# Variants of a minibinder against a Paenibacillaceae DUF4362 protein

The target is a DUF4362 domain-containing protein from Paenibacillaceae.

Target sequence: MNTRRQCVVFCLIIFLLVSCNKNDGRNVVSDFPKVSKPYHSEQAVKNGDVVNIHGTYFNIEKWKTFLGNLESNQPSKVRITQYTVEGDPIFYELTYDGNLVHYTFDNSMDAFGSDLRRPSTICKSIEKKKSEQGMEGFILKGCDISKTGDTFWFVDQK

Starting binder: VRLIIDEKENTIQMRQEGGNRILKATRYEEIDDGVYRVYLANGSEYILEKHIIDEEKKIADVVIYDKDGELVKEFVANYEIIEQ

Predicted complex (target, then binder):
């Protein structure tokens, strides 16, 4: 009976399976339209993203619609796409399920950032906060992973 | 917006609120008081000007020009200098 051969194969399989499970859910699949490479800001605007190009904003009305849906308990989603000076997009994906806000941060296309591998969190609310420079913006509150929730900021553009 | 000038590592970063990146210079040269030539890892270079608004609160007006002298963007930033 070949029990020694089975033990060797079993140990190798266990090692490979452990290596495959290092991804602890940070790679959440996006519910948003697929992005091209490169992802030019014109395409982002056409895709319906809320776009921030170094403080110049496009599709801002979609952000306001998302906030209105939160107030009325209507499920809604919005992707905010921020461009670095280098021209790389950073994505902030928000999905309101009618009760809680699901947030995913995606910096995988930022060649000069450290890829966080799409961390996700579930948050209770979106609230206003004033920055140290006096700029009004929006933050996530009551997130189950505060480190992830703290990556979110969006300006309160009047 | 935060401006981080790291004199130990010779880097400059700009981040929006939440710690998300606007710019990362892997090397810089101070060519005048508060005026920096910054070099990005993609091979591009810019001029970054830091104009102090409030020394106690560490607030500056930050102006970025491309290599041709064209204005890219202007920010009001909280600045931090990491010294050797």
């Amino acid at each position: 009976m070949n029990t020694r051969r089975q033990c060797v194969v079993f140990c190798l399989i266990i090692f490979l399976l452990v290596s495959c499970n290092k991804n602890d859910g940070r790679n959440v699949v996006s519910d948003f339209p697929k992005v091209s490479k490169p992802y030019h800001s014109e395409q982002a605007v056409k895709n319906g993203d809320v776009v921030n190009i170094h403080g110049t904003y496009f599709n801002i009305e979609k952000w306001k619609t998302f906030l209105g849906n939160l107030e009325s308990n209507q499920p809604s989603k919005v992707r905010i796409t921020q461009y670095t000076v280098e021209g790389d997009p950073i994505f902030y994906e928000l999905t309101y399920d009618g009760n809680l806000v699901h947030y995913t941060f995606d910096n995988s296309m930022d060649a000069f950032g450290s890829d966080l591998r799409r961390p996700s969190t579930i948050c209770k609310s979106i609230e206003k906060k004033k920055s140290e420079q006096g700029m009004e913006g929006f933050i996530l509150k009551g997130c189950d992973i505060s480190k992830t929730g703290d990556t979110f900021w969006f300006v309160d553009q009047k | 917006v935060r401006l981080i000038i790291d004199e130990k590592e010779n880097t400059i970063q700009m981040r929006q609120e939440g710690g998300n990146r606007i710019l990362k210079a892997t090397r810089y040269e101070e060519i005048d008081d508060g005026v920096y030539r910054v070099y990005l890892a993609n091979g591009s270079e810019y001029i970054l000007e830091k104009h102090i608004i409030d020394e106690e609160k560490k607030i500056a007006d930050v102006v970025i020009y491309d290599k041709d002298g064209e204005l890219v963007k202007e920010f009001v930033a909280n600045y931090e200098i990491i010294e050797q």

All structures and outcomes here are computed predictions, not laboratory measurements.

## Arg21 to Asn and Ala41 to Leu

The binder's loop residue Arg21 forms salt bridges with target Glu86 and Asp110 and rests against Thr84 and Phe112. Binder Ala41, in another loop, also touches Phe112. Where does this mutant land relative to the starting design, our incumbent?

Below it, with no reliable binding position predicted. Asparagine cannot replace arginine's charge, and leucine may crowd Phe112, but the two effects cannot be separated.

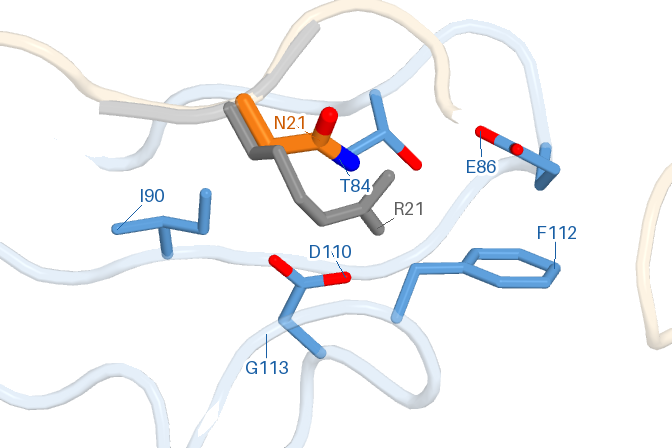
Arg21 to Asn, with the old side chain gray, the new one orange, and target residues including Glu86, Asp110 and Phe112 blue. Dashes in these pictures mark polar contacts in a single prediction; the description keeps to bonds found in a majority of the models.

## Phe75 to Ser

Phe75, on binder strand 7, lies against target His54. Does serine weaken or strengthen the predicted grip?

It strengthens it greatly, and this mutant becomes the incumbent. Ser75 makes no lasting target contact, while binder Val72 now meets His54. Removing the bulky ring may let the strand settle better against that target loop.

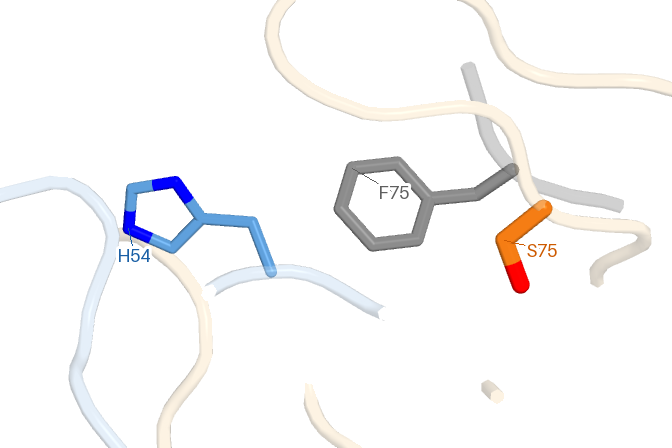
Phe75 to Ser beside target His54.

## Asn78 to Pro

Further along strand 7, Asn78 grazes target Glu132 and Gln133. What happens to predicted affinity with proline here?

It falls sharply. Pro78 still brushes Gln133, but binder Val76 loses its contact there, and binder Lys24 loses its backbone hydrogen bond to target Glu86. Proline restricts the backbone and lacks an amide hydrogen, so it probably distorts the strand.

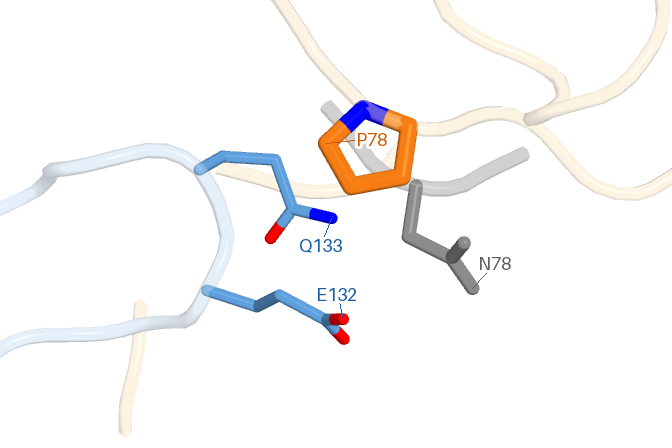
Asn78 to Pro near target Glu132 and Gln133.

## Gln16 to Tyr and Ile22 to Asn

Gln16, on binder strand 2, hydrogen-bonds to target Gln82 and Tyr92. Ile22, on strand 3, pairs backbone to backbone with target Val85. Where does this mutant rank against the incumbent?

Far below it, and the prediction settles on no trustworthy complex. Tyrosine may be too large for glutamine's polar niche, while asparagine suits a strand less well than isoleucine.

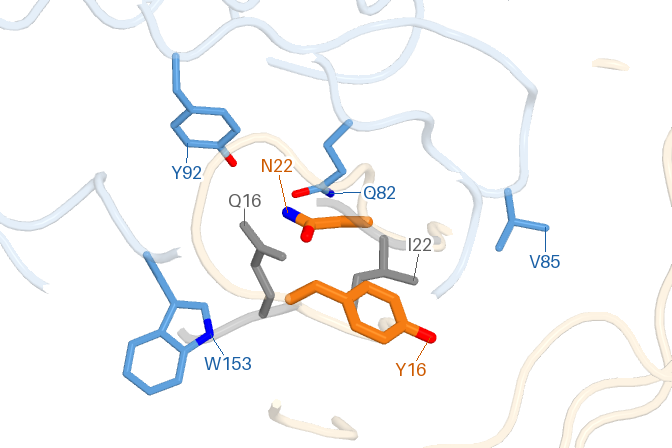
Gln16 to Tyr and Ile22 to Asn, overlaid on the earlier design's pose, with target Gln82, Val85 and Tyr92.

## Arg21 to Tyr and Val76 to Arg

Binder Arg21 bridges target Glu86 and Asp110, while Val76 on strand 7 touches target Gln133. Do these changes loosen or tighten the modelled grip?

They loosen it severely, leaving the binder's placement uncertain. Losing the positive charge beside two acids is a plausible cause, though Arg76 may contribute.

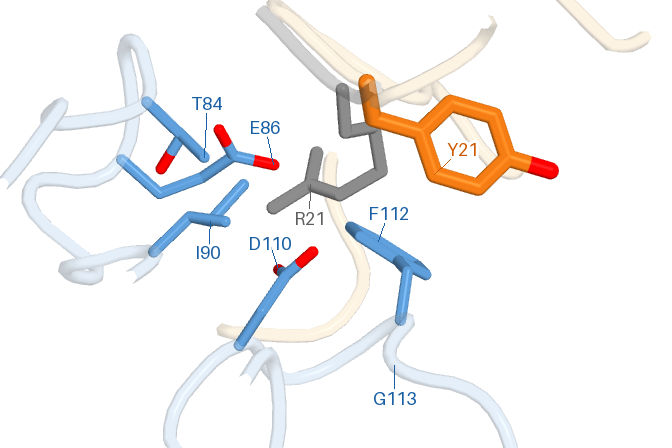
Arg21 to Tyr among target Thr84, Glu86, Asp110 and Phe112.

## Arg21 to Val and Asn42 to Asp

The binder's loop residue Asn42 touches target Glu86 and Phe112, both also partners of Arg21. How does predicted affinity respond to replacing the pair?

It drops steeply, and no dependable pose emerges. The changes remove a positive charge and add a negative one beside an acidic patch, which probably turns attraction into repulsion.

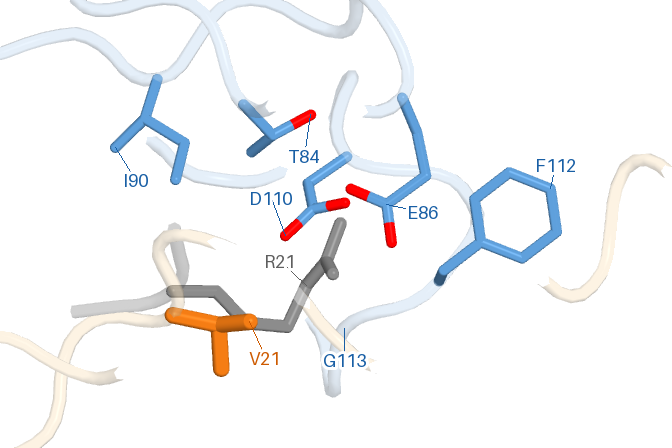
Arg21 to Val, overlaid on the earlier design's pose, with target Glu86, Asp110 and Phe112.

## Asn20 to Lys and Leu23 to Tyr

From its binder loop, Asn20 nestles against target Tyr92 and Phe105, hydrogen-bonding to Tyr92 and the Thr151 backbone. Leu23, on binder strand 3, touches target Val85. Where does the prediction place this mutant?

Far below the incumbent, without a clear docking position. Lysine cannot reproduce a short amide's hydrogen bonding, and tyrosine may fit poorly against Val85; either could be responsible.

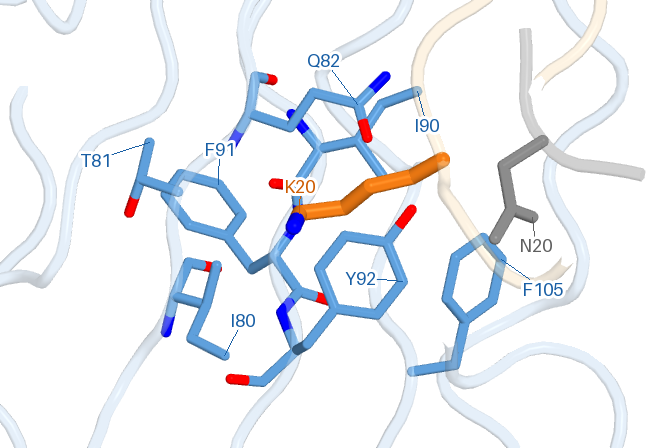
Asn20 to Lys, overlaid on the earlier design's pose, with target Gln82, Ile90, Tyr92 and Phe105.

## Arg21 to Tyr and Leu23 to Phe

Binder Arg21 pairs with target Glu86 and Asp110, and binder Leu23 leans on target Val85. Do two aromatic replacements weaken or strengthen the predicted hold?

They weaken it greatly, and the complex is too uncertain to read contacts from. Every mutant so far that lacks Arg21 fares poorly, which points to its salt bridges, although each carries a second change.

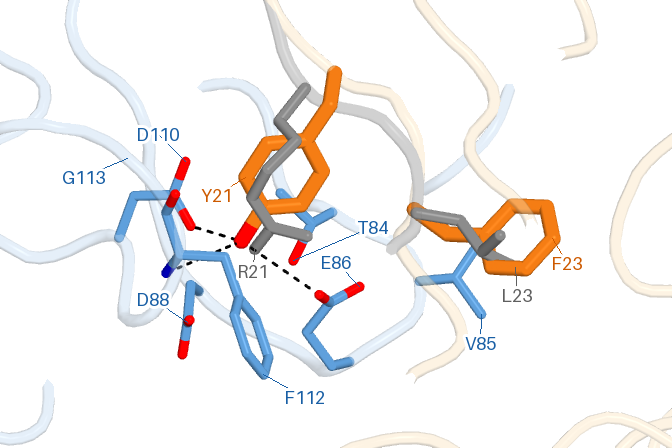
Arg21 to Tyr and Leu23 to Phe near target Val85, Glu86, Asp110 and Phe112.

## Lys24 to Glu and Asn42 to Ser

Lys24, on binder strand 3, hydrogen-bonds through its backbone to target Glu86, and binder Asn42 touches target Glu86 and Phe112. What do these changes do to predicted affinity?

It holds about steady, so the incumbent stays. Glu24 only skims Phe112, and Ser42 touches Phe112 alone. Elsewhere, binder Lys73 gains a hydrogen bond to the target Tyr83 backbone while binder Arg21 loses its backbone bond to target Gln82, among other shifts. Gains and losses may roughly cancel.

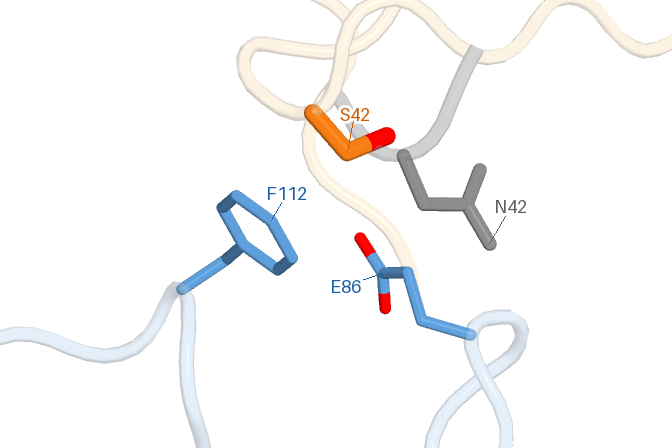
Asn42 to Ser beside target Glu86 and Phe112.

## Lys73 to Met and Val76 to Ser

On binder strand 7, Lys73 lies against target His54 and Val76 against target Gln133. Where is this mutant predicted to land relative to the incumbent?

Above it, and both changes carry forward. Met73 and Ser76 keep the same partners, while binder Val72 stops touching His54. Uncharged methionine may suit the histidine ring, and serine the polar glutamine, but the contacts do not clearly explain the gain.

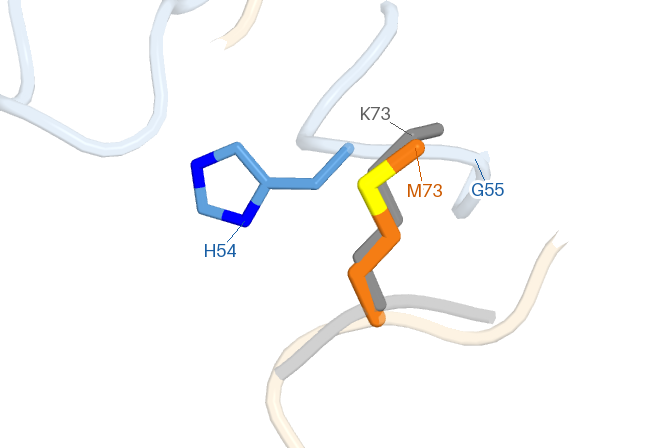
Lys73 to Met near target His54 and Gly55.

## Glu17 to Lys

The binder's loop residue Glu17 rests against target Ser131 and Trp153. How does reversing its charge affect predicted affinity?

It falls a long way. Lys17 still touches Trp153 but loses Ser131 and sits near target Lys129. Repulsion between the lysines is the likely cause, apparently outweighing a new hydrogen bond from binder Arg21 to the target Phe112 backbone.

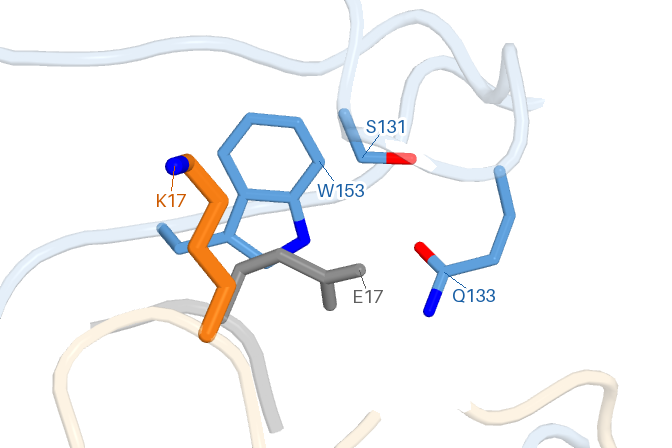
Glu17 to Lys with target Ser131, Gln133 and Trp153.

## Val1 to Met and Tyr46 to Arg

At the binder's tip, the Val1 backbone hydrogen-bonds to target Gln133. Tyr46, on binder strand 5, touches target Val85. Is the computed grip weaker or stronger with these changes?

Stronger, making this the new incumbent. Met1 and Arg46 only graze those partners, but the backbone of binder Val72 gains a hydrogen bond to target His54. A small repositioning may help, as may extra positive charge near the target's acidic loop. Neither change can be credited alone.

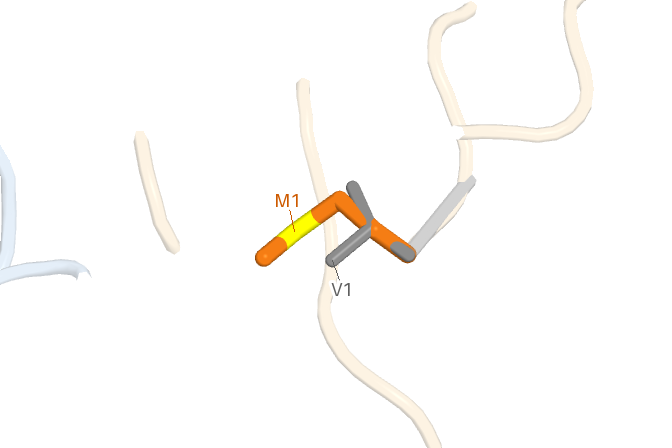
Val1 to Met, with no target residue close enough to draw.

## Gly18 to Trp and Ala41 to Thr

In the binder's loops, Gly18 lightly touches target Asp150 and Thr151, and Ala41 meets target Phe112. Where does this mutant stand against the incumbent?

Far below it, with no convincing arrangement predicted. Tryptophan may collide with the target helix or strain a turn that needs glycine, and branched threonine may crowd Phe112.

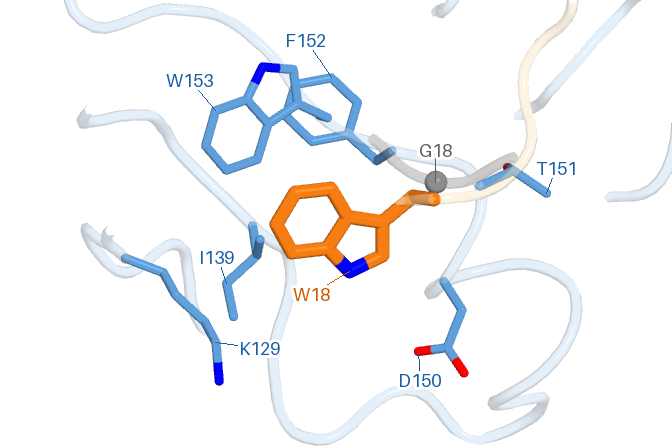
Gly18 to Trp near target Lys129, Asp150, Thr151 and Trp153.

## Ser76 to Thr

Ser76, on binder strand 7, contacts target Gln133. Does threonine weaken or strengthen the predicted grip?

Neither: it is essentially unchanged, and the incumbent keeps serine. Thr76 still meets Gln133, though binder Asn78 loses touch with target Glu132. There appears to be room for the extra methyl group, but no reward.

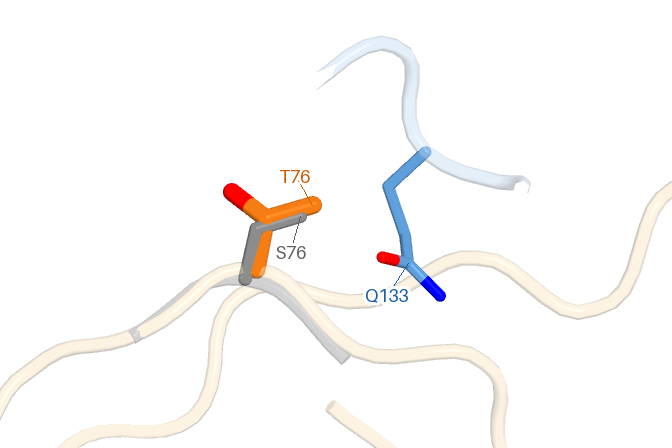
Ser76 to Thr beside target Gln133.

## Gly18 to Asp and Asn20 to Pro

Binder Gly18 skirts target Asp150 and Thr151, while binder Asn20 hydrogen-bonds to target Tyr92 and the Thr151 backbone. What becomes of predicted affinity when both change?

It falls heavily. Asp18 presses against the like-charged Asp150. Pro20 contacts target Ile90, Tyr92 and Phe105 but makes neither hydrogen bond, and binder Glu17 leaves target Ser131 and Trp153. Repulsion and a reshaped loop could both contribute.

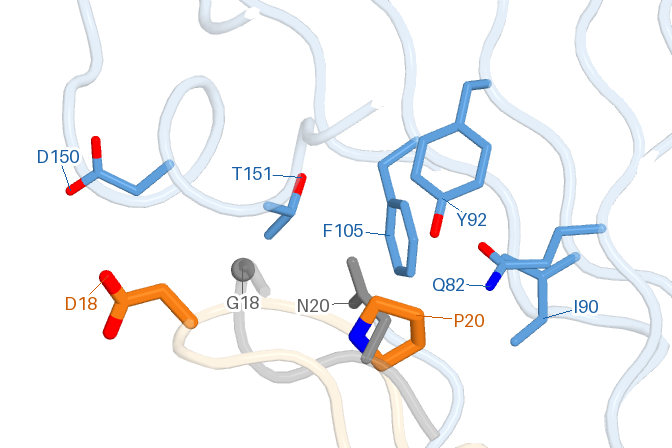
Gly18 to Asp and Asn20 to Pro with target Tyr92, Phe105, Asp150 and Thr151.

## What this target wants from a binder

The best design combines Val1 to Met, Tyr46 to Arg, Lys73 to Met, Phe75 to Ser and Val76 to Ser. It ranks far above the start and has a confidently predicted interface.

Final binder: MRLIIDEKENTIQMRQEGGNRILKATRYEEIDDGVYRVYLANGSERILEKHIIDEEKKIADVVIYDKDGELVMESSANYEIIEQ

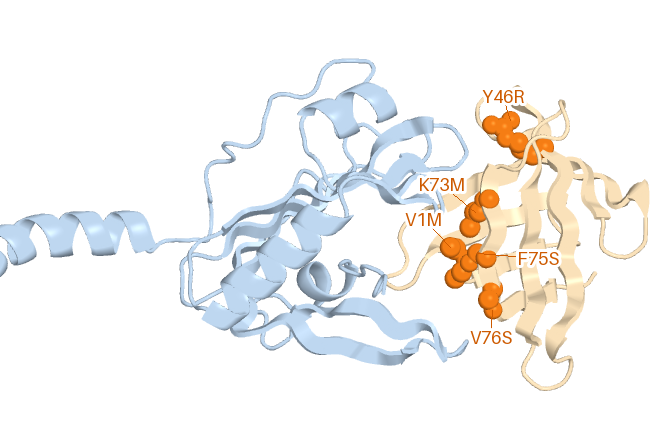
The final complex, with the target pale blue, the binder pale orange, and side chains that differ from the start as orange spheres.

The predictions favor keeping binder residues 16 to 24 as the heart of the interface. Gln16 and Asn20 offer amides to target Tyr92, Glu17 lies on target Trp153, and Arg21 supplies a long, positive side chain to target Glu86 and Asp110. The binder's Ile22 backbone and hydrophobic Leu23 meet target Val85. Small residues seem preferred at binder positions 18 and 41. Except for Glu17, these preferences rest on paired changes.

On strand 7, the predictions favor serine over phenylalanine at 75, methionine at 73 together with a small polar residue at 76, and asparagine over proline at 78. Met1 and Arg46 are favored as a pair.

They disfavor positive charge near target Lys129 and, less certainly, acids at binder positions 18 and 42, near target Asp150 and Glu86. Polar partners are best preserved in the central loop, without added bulk or proline.